Engineer: The target is a putative restriction endonuclease domain-containing protein from Hymenobacter: MGQSVFQTEPTASISPAEYLRLEREAEQKHEYFDGEIRAMAGAGYVHNLICANLTGELYSQLRGKSCTVVGSDQRLQILSGSAYVYPDLTVVCGPPAFNEEKTFDTLLNPTLLVEVLSPSTANNDRGEKFMFYRQIPSLQQYLILASQSIHAELYTRDELGRWVLTETRDLSAVLDLSSIGCQVPLTEVYAGVGL

The starting nanobody is: EVQLVESGGGLVQPGGSLRLSCAASDYLSRLRYVGWYRQAPGKGREFVAAIYYNGGTLYADSVKGRFTISRDNSKNTVYLQMNSLRAEDTAVYYCAAVRPSDPLSAYWGQGTQVTVSS

Backbone model:
């Protein structure tokens, strides 16, 4: 019962406007990439626990400051509608920039994006999704977390516009989320996960 | 602390043009971005356009193709060129900025009124 009603025979591209119309009425979330709609399956308990742990840690560190963490129901628009995505976590620092919609706000200016991998999404999150994310002018960091092992990949945009990877499999490591002023221990991210 | 001062607002007929300016008290190269937001009477503040340190721009769909954001680093000023103005563009326009060294703080100007009316 996790199948999308959109994805039956992709013989023709769907416009951004048509995607938004269909998504407004959909019972499940779908992502959009250059004419292609992709259904989002529900996440397992471990994936959800990692997201919850990170959200709680970030919320605690960001209280009373001008950054806000939001979950996977926040839609993002990339490249004027070339992509629409729902990252596992999004942090916005400073005033949020939305496109106004009748029912839902679509965010334009994330500072940090987080994806928690499943076995079926790992290559896409490192490849195609990151190609779109790199084009977001506001994006400073992209964090990829494994759900089946202790593993974090943190991409940081430097002052020259290069993306620098810092990677660790060490549970004792601390993630330097410098773009949002947070230091996040992996022990907090993976708390209760059983890895 | 960054001070931001908007100017260039006024009364204009539908289809007309205005250019707004946002003068910053710090070098633009030291700001993560400068953005424009607007607030019409009885409505919430909404995003219009932003320009980032790397030259990248973002536009709300409602203004894309009509508005152009740009910057002049020598004058520490960001501009919003507004063409093909419509009645729904009537609002107080605010500029906002965030510093890389203090990403937890946003700075706002006091606003400039734009009125599009026959």

How does it sit?

Analyst: Every structure and binding verdict here is predicted from a modelled interface, not measured. Numbering is sequential along each chain. The binder's framework Y37, F47 and W108 cover target P95 to A97, while binder D61 and K64 hydrogen-bond to target N99 and S80. CDR2 rests against target P137, CDR1 reaches target S179, and CDR3 runs alongside target K65 to C67.

Engineer: CDR2 L58 packs against target L108, N109 and P137, and CDR3 L104 against target K65 and C67, also bonding to S66. What happens with L58E and L104F?

Analyst: Predicted affinity falls sharply, and no reliable pose emerges. Charge on a largely nonpolar patch or a bulky ring could be responsible.

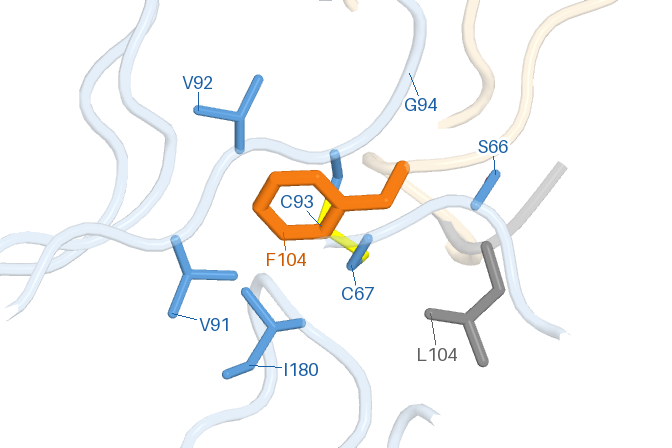
L104F laid onto the parent's pose near target S66, C67 and I180, with the old side chain gray, the new orange and target residues blue. Each close-up shows one of several predicted models, with close polar atoms joined by dashes; the discussion ignores those that don't recur across predictions.

Engineer: CDR1 Y33 grazes target C93, G94 and P95. Describe how Y33F binds compared with the parent.

Analyst: It is predicted to bind more tightly and becomes the parent. The ring still skims target C93 and P95, so the gain may come from shedding a hydroxyl that lacks a partner.

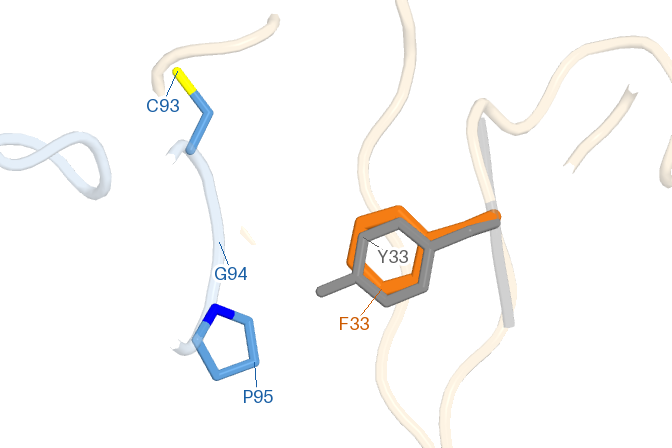
Y33F beside target C93, G94 and P95.

Engineer: Any benefit from F33Y, by target C93 and P95, with L58D, replacing the leucine on target L108, N109 and P137?

Analyst: None. It's a large predicted liability, with no dependable pose. Tyrosine was compatible with the starting pose, so suspicion falls on the aspartate.

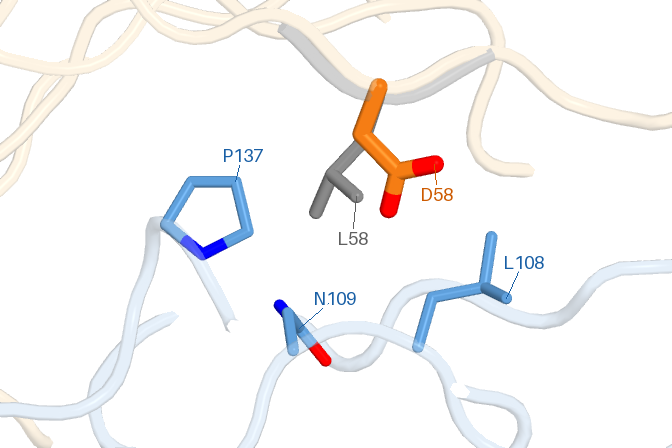
L58D laid onto the parent's pose near target L108, N109 and P137.

Engineer: In CDR3, P100 has no stable contact, and L104 lies along target K65 to C67. Which direction does affinity move with P100R and L104S?

Analyst: Upward in the prediction, making this the parent. Binder R100 forms a salt bridge with target E159, while S104 keeps target K65 and the backbone bond to S66. Binder Y53 also gains a hydrogen bond to target Q140. Either mutation could be helping.

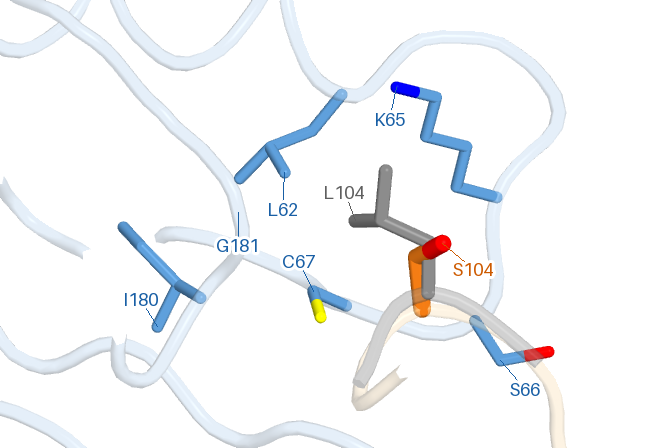
L104S among target K65, S66, C67 and I180.

Engineer: CDR3 S105 brushes target S66. What does S105T do to affinity?

Analyst: Predicted affinity holds steady, so the parent stays. A backbone hydrogen bond to target S66 appears without evident benefit.

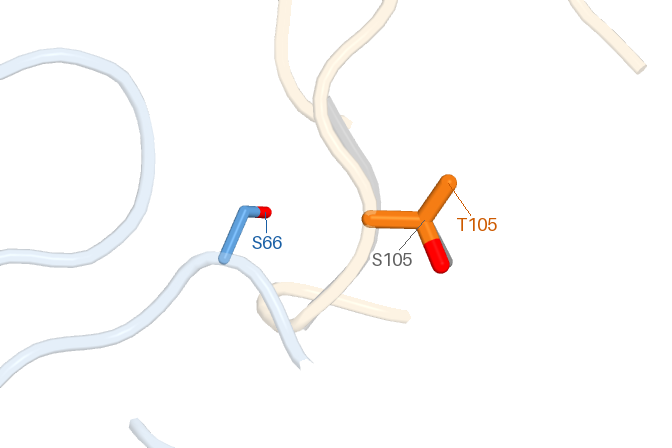
S105T beside target S66.

Engineer: Binder L58 covers target L108, N109 and P137, and R100 pairs with target E159. How does a candidate with L58E and R100K compare?

Analyst: It is expected to bind more weakly than the parent. Glutamate retains only target P137, and lysine loses the salt bridge. Both losses plausibly contribute.

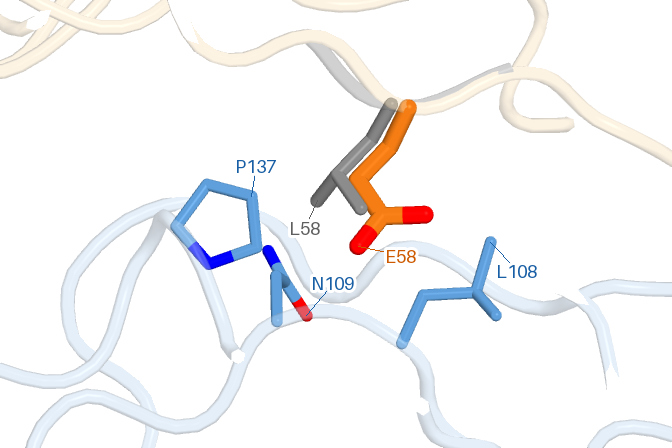
L58E near target L108, N109 and P137.

Engineer: CDR2 Y53 hydrogen-bonds to target Q140. Any binding benefit from Y53D?

Analyst: No predicted benefit, no harm, and the parent stands. That bond goes, but binder R32 switches its hydrogen bond to target Q140 and binder N54 bonds to target P137's backbone, perhaps compensating.

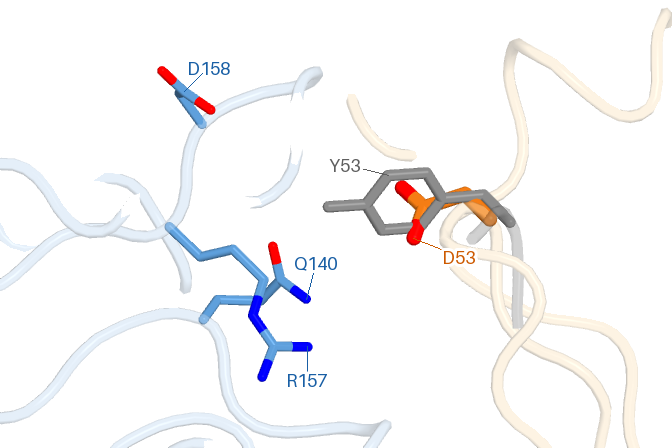
Y53D near target Q140, R157 and D158.

Engineer: Which way does affinity move when Y53H replaces that same partner of target Q140?

Analyst: Nowhere; the prediction stays put, as does the parent. Histidine finds no lasting contact, suggesting the tyrosine's bond is dispensable.

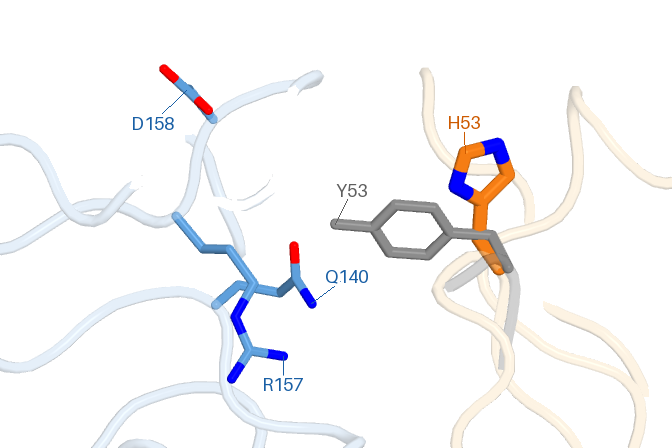
Y53H near target Q140, R157 and D158.

Engineer: CDR1 R32 touches target Q140 and bonds to S179's backbone. CDR3 P103 rests on target C93, S179 and I180. What happens with R32L and P103L?

Analyst: Computed affinity falls. Binder L32 keeps target Q140 but loses the bond. L103 leaves target S179, while gaining S66 bonds and C67 packing. Losing the hold on S179, or proline's rigidity, may outweigh those gains.

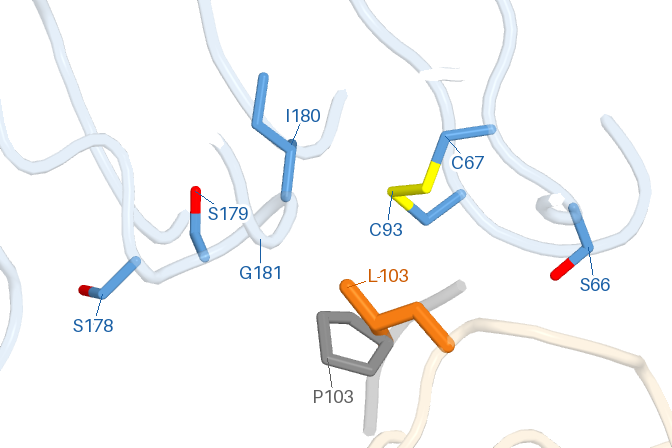
P103L among target S66, C67, C93 and I180.

Engineer: CDR2 G56 grazes target P137, and binder S104 contacts target K65 and S66. Describe binding with G56N and S104N.

Analyst: It is predicted to match the parent, which is retained. Binder N56 remains peripheral, while N104 adds target C67 packing and a bond to I180's backbone. Losses elsewhere, including binder P103's contact with target C93, may offset that.

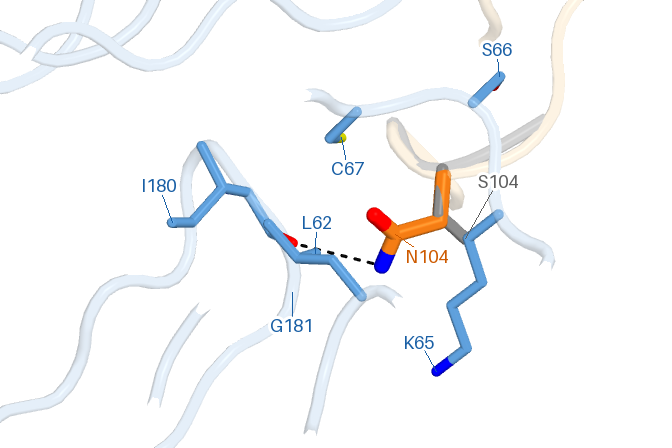
S104N among target K65, S66, C67 and I180.

Engineer: CDR1 R30 has no regular partner, and CDR2 N54 skims target P137 and R157. Any benefit from R30S with N54D?

Analyst: Neither benefit nor harm is predicted, so neither is kept. Binder S30 stays unengaged, and D54 forms a salt bridge with target R157, while binder Y53 loses its bond. The bridge may merely repay the cost of displacing water from the charges.

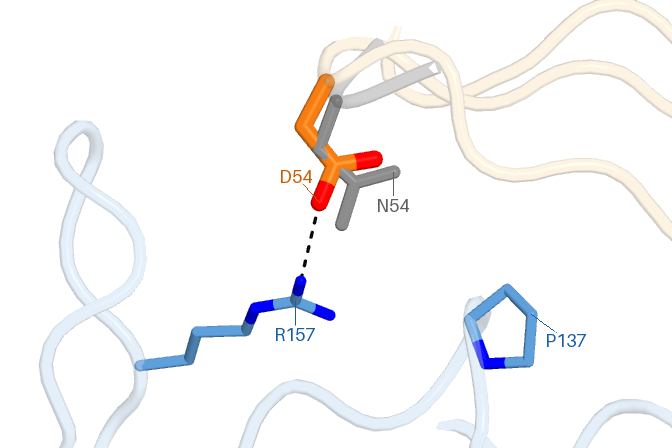
N54D beside target P137 and R157.

Engineer: CDR2 Y59 lightly touches target N99 and L108, and binder S104 meets target K65 and S66. Where does affinity go with Y59V and S104Q?

Analyst: Upward, as modelled, and this becomes the parent. Binder V59 makes no lasting contact. Q104 keeps the backbone bond with target S66, packs against L62, K65 and C67, and bonds to the backbones of I180 and G181. Glutamine's reach plausibly helps, though Y59V may contribute. The gain comes despite binder R100 losing its salt bridge.

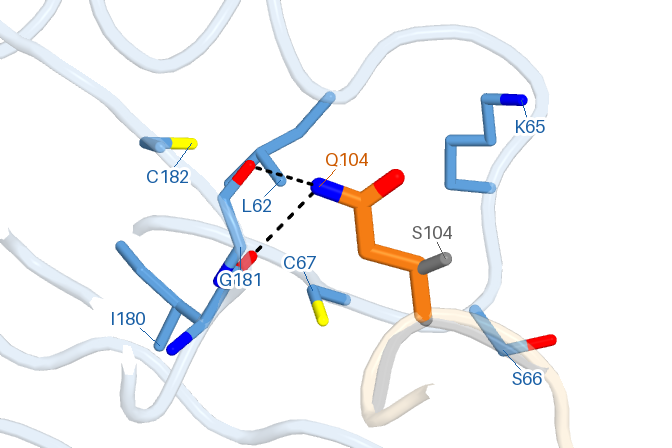
S104Q among target L62, K65, C67, I180 and G181.

Engineer: Binder R32 lies against target Q140 and S179, bonding to the latter's backbone. What happens with R32N?

Analyst: Predicted affinity holds steady, and the parent is unchanged. Asparagine only brushes target Q140, but binder Y53 gains a bond to target D158's backbone, possibly compensating.

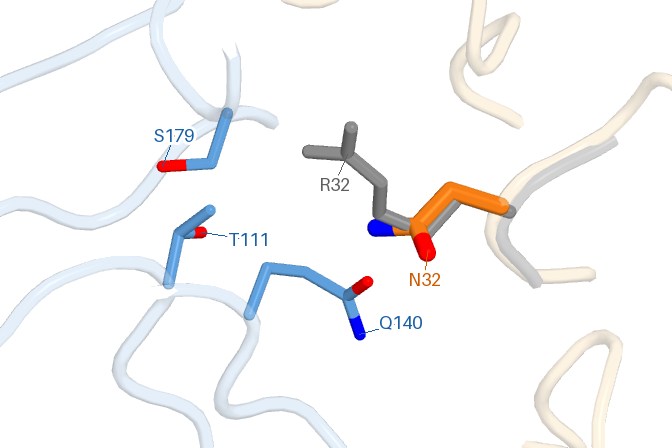
R32N near target T111, Q140 and S179.

Engineer: R32S replaces that same arginine, and A96E changes a CDR3 alanine resting on target P95. How does this pair bind?

Analyst: Far more weakly than the parent, by prediction. Binder S32 disengages, and although E96 still touches target P95, binder Y37 loses its hold on target P96. Since R32N is tolerated, glutamate disturbing the proline patch seems the likelier cause.

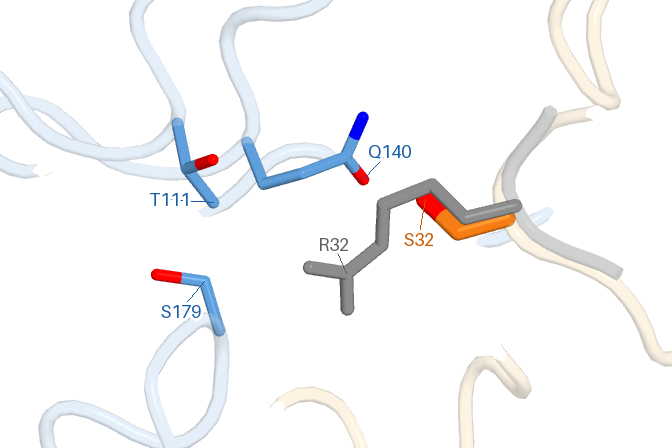
R32S near target T111, Q140 and S179.

Engineer: In CDR3, V98 skims target C93 and G94, and R100 now just grazes target E159. Any benefit from V98R with R100Y?

Analyst: None. The predicted penalty is large. Binder R98 packs against target C93, and Y100 brushes target Q140 and E159. Farther off, binder K64 loses its bond to target S80, and binder D61 nears the like-charged target E100. The added bulk may shift the whole interface.

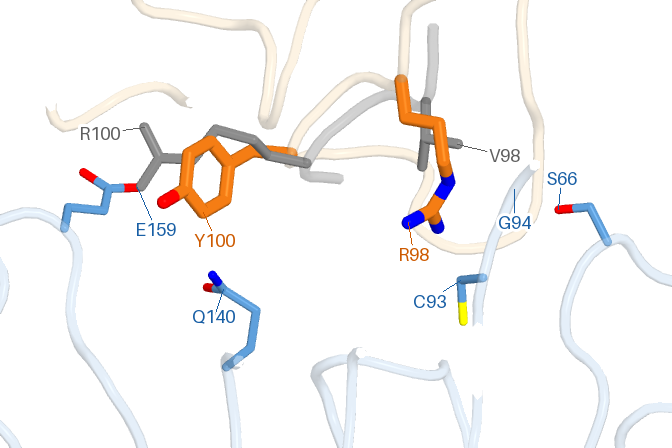
V98R and R100Y near target C93, G94, Q140 and E159.

Engineer: Binder P103 sits against target S179 and I180, and S105 grazes target S66. Which direction with P103H and S105A?

Analyst: Downward in the prediction. Binder H103 bonds to target S66, S179 and G181, while A105 remains marginal. Binder Q104 loses its packing against target L62 and K65 and its backbone pairing with S66, so the loop may be rearranging at glutamine's expense.

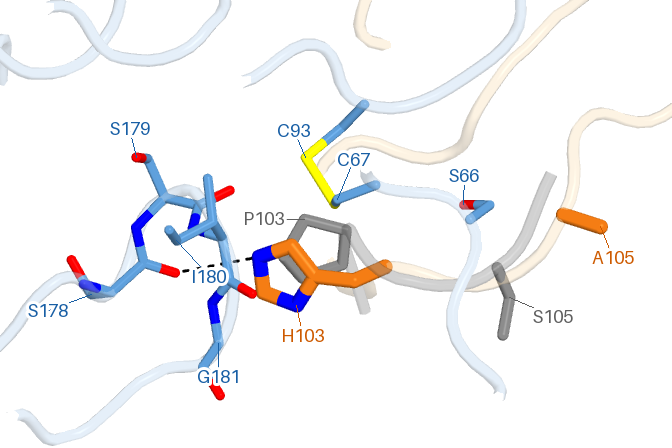
P103H and S105A near target S66, S179, I180 and G181.

Engineer: Which design comes out best overall?

Analyst: The one carrying Y33F, Y59V, P100R and L104Q, predicted to bind far better than the start: EVQLVESGGGLVQPGGSLRLSCAASDYLSRLRFVGWYRQAPGKGREFVAAIYYNGGTLVADSVKGRFTISRDNSKNTVYLQMNSLRAEDTAVYYCAAVRRSDPQSAYWGQGTQVTVSS

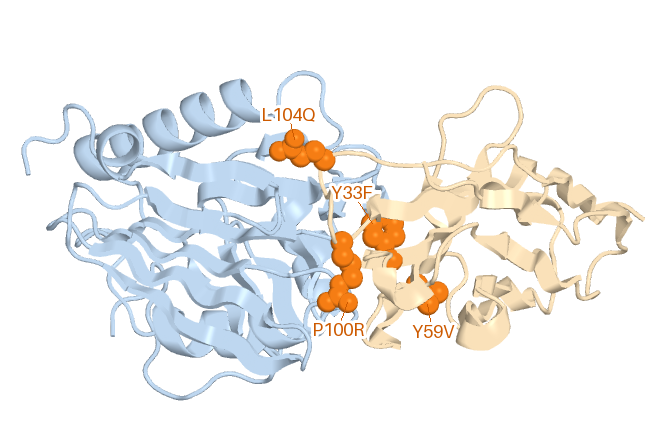
The final complex, with the target pale blue, the binder pale orange and side chains differing from the start as orange spheres.

Engineer: What does this target want from a binder?

Analyst: The predictions favor aromatic binder residues Y37, F47 and W108 over target P95 to A97, Y52 on target P137, and polar D61 and K64 at target N99 and S80, though none of these is varied. They favor phenylalanine at binder position 33, leucine at 58 and proline at 103. Glutamine at 104 appears well suited to linking the target's K65 and I180 loops, but its gain is shared with Y59V, just as arginine's at 100 is shared with L104S. Binder position 53 tolerates change, as does 32 with asparagine.

The predictions argue against acids at binder positions 58 and 96, the V98R and R100Y pair, and replacing P103, although all that evidence comes from paired mutations. An added hydrogen bond or salt bridge often brings no predicted gain, especially when existing contacts are lost.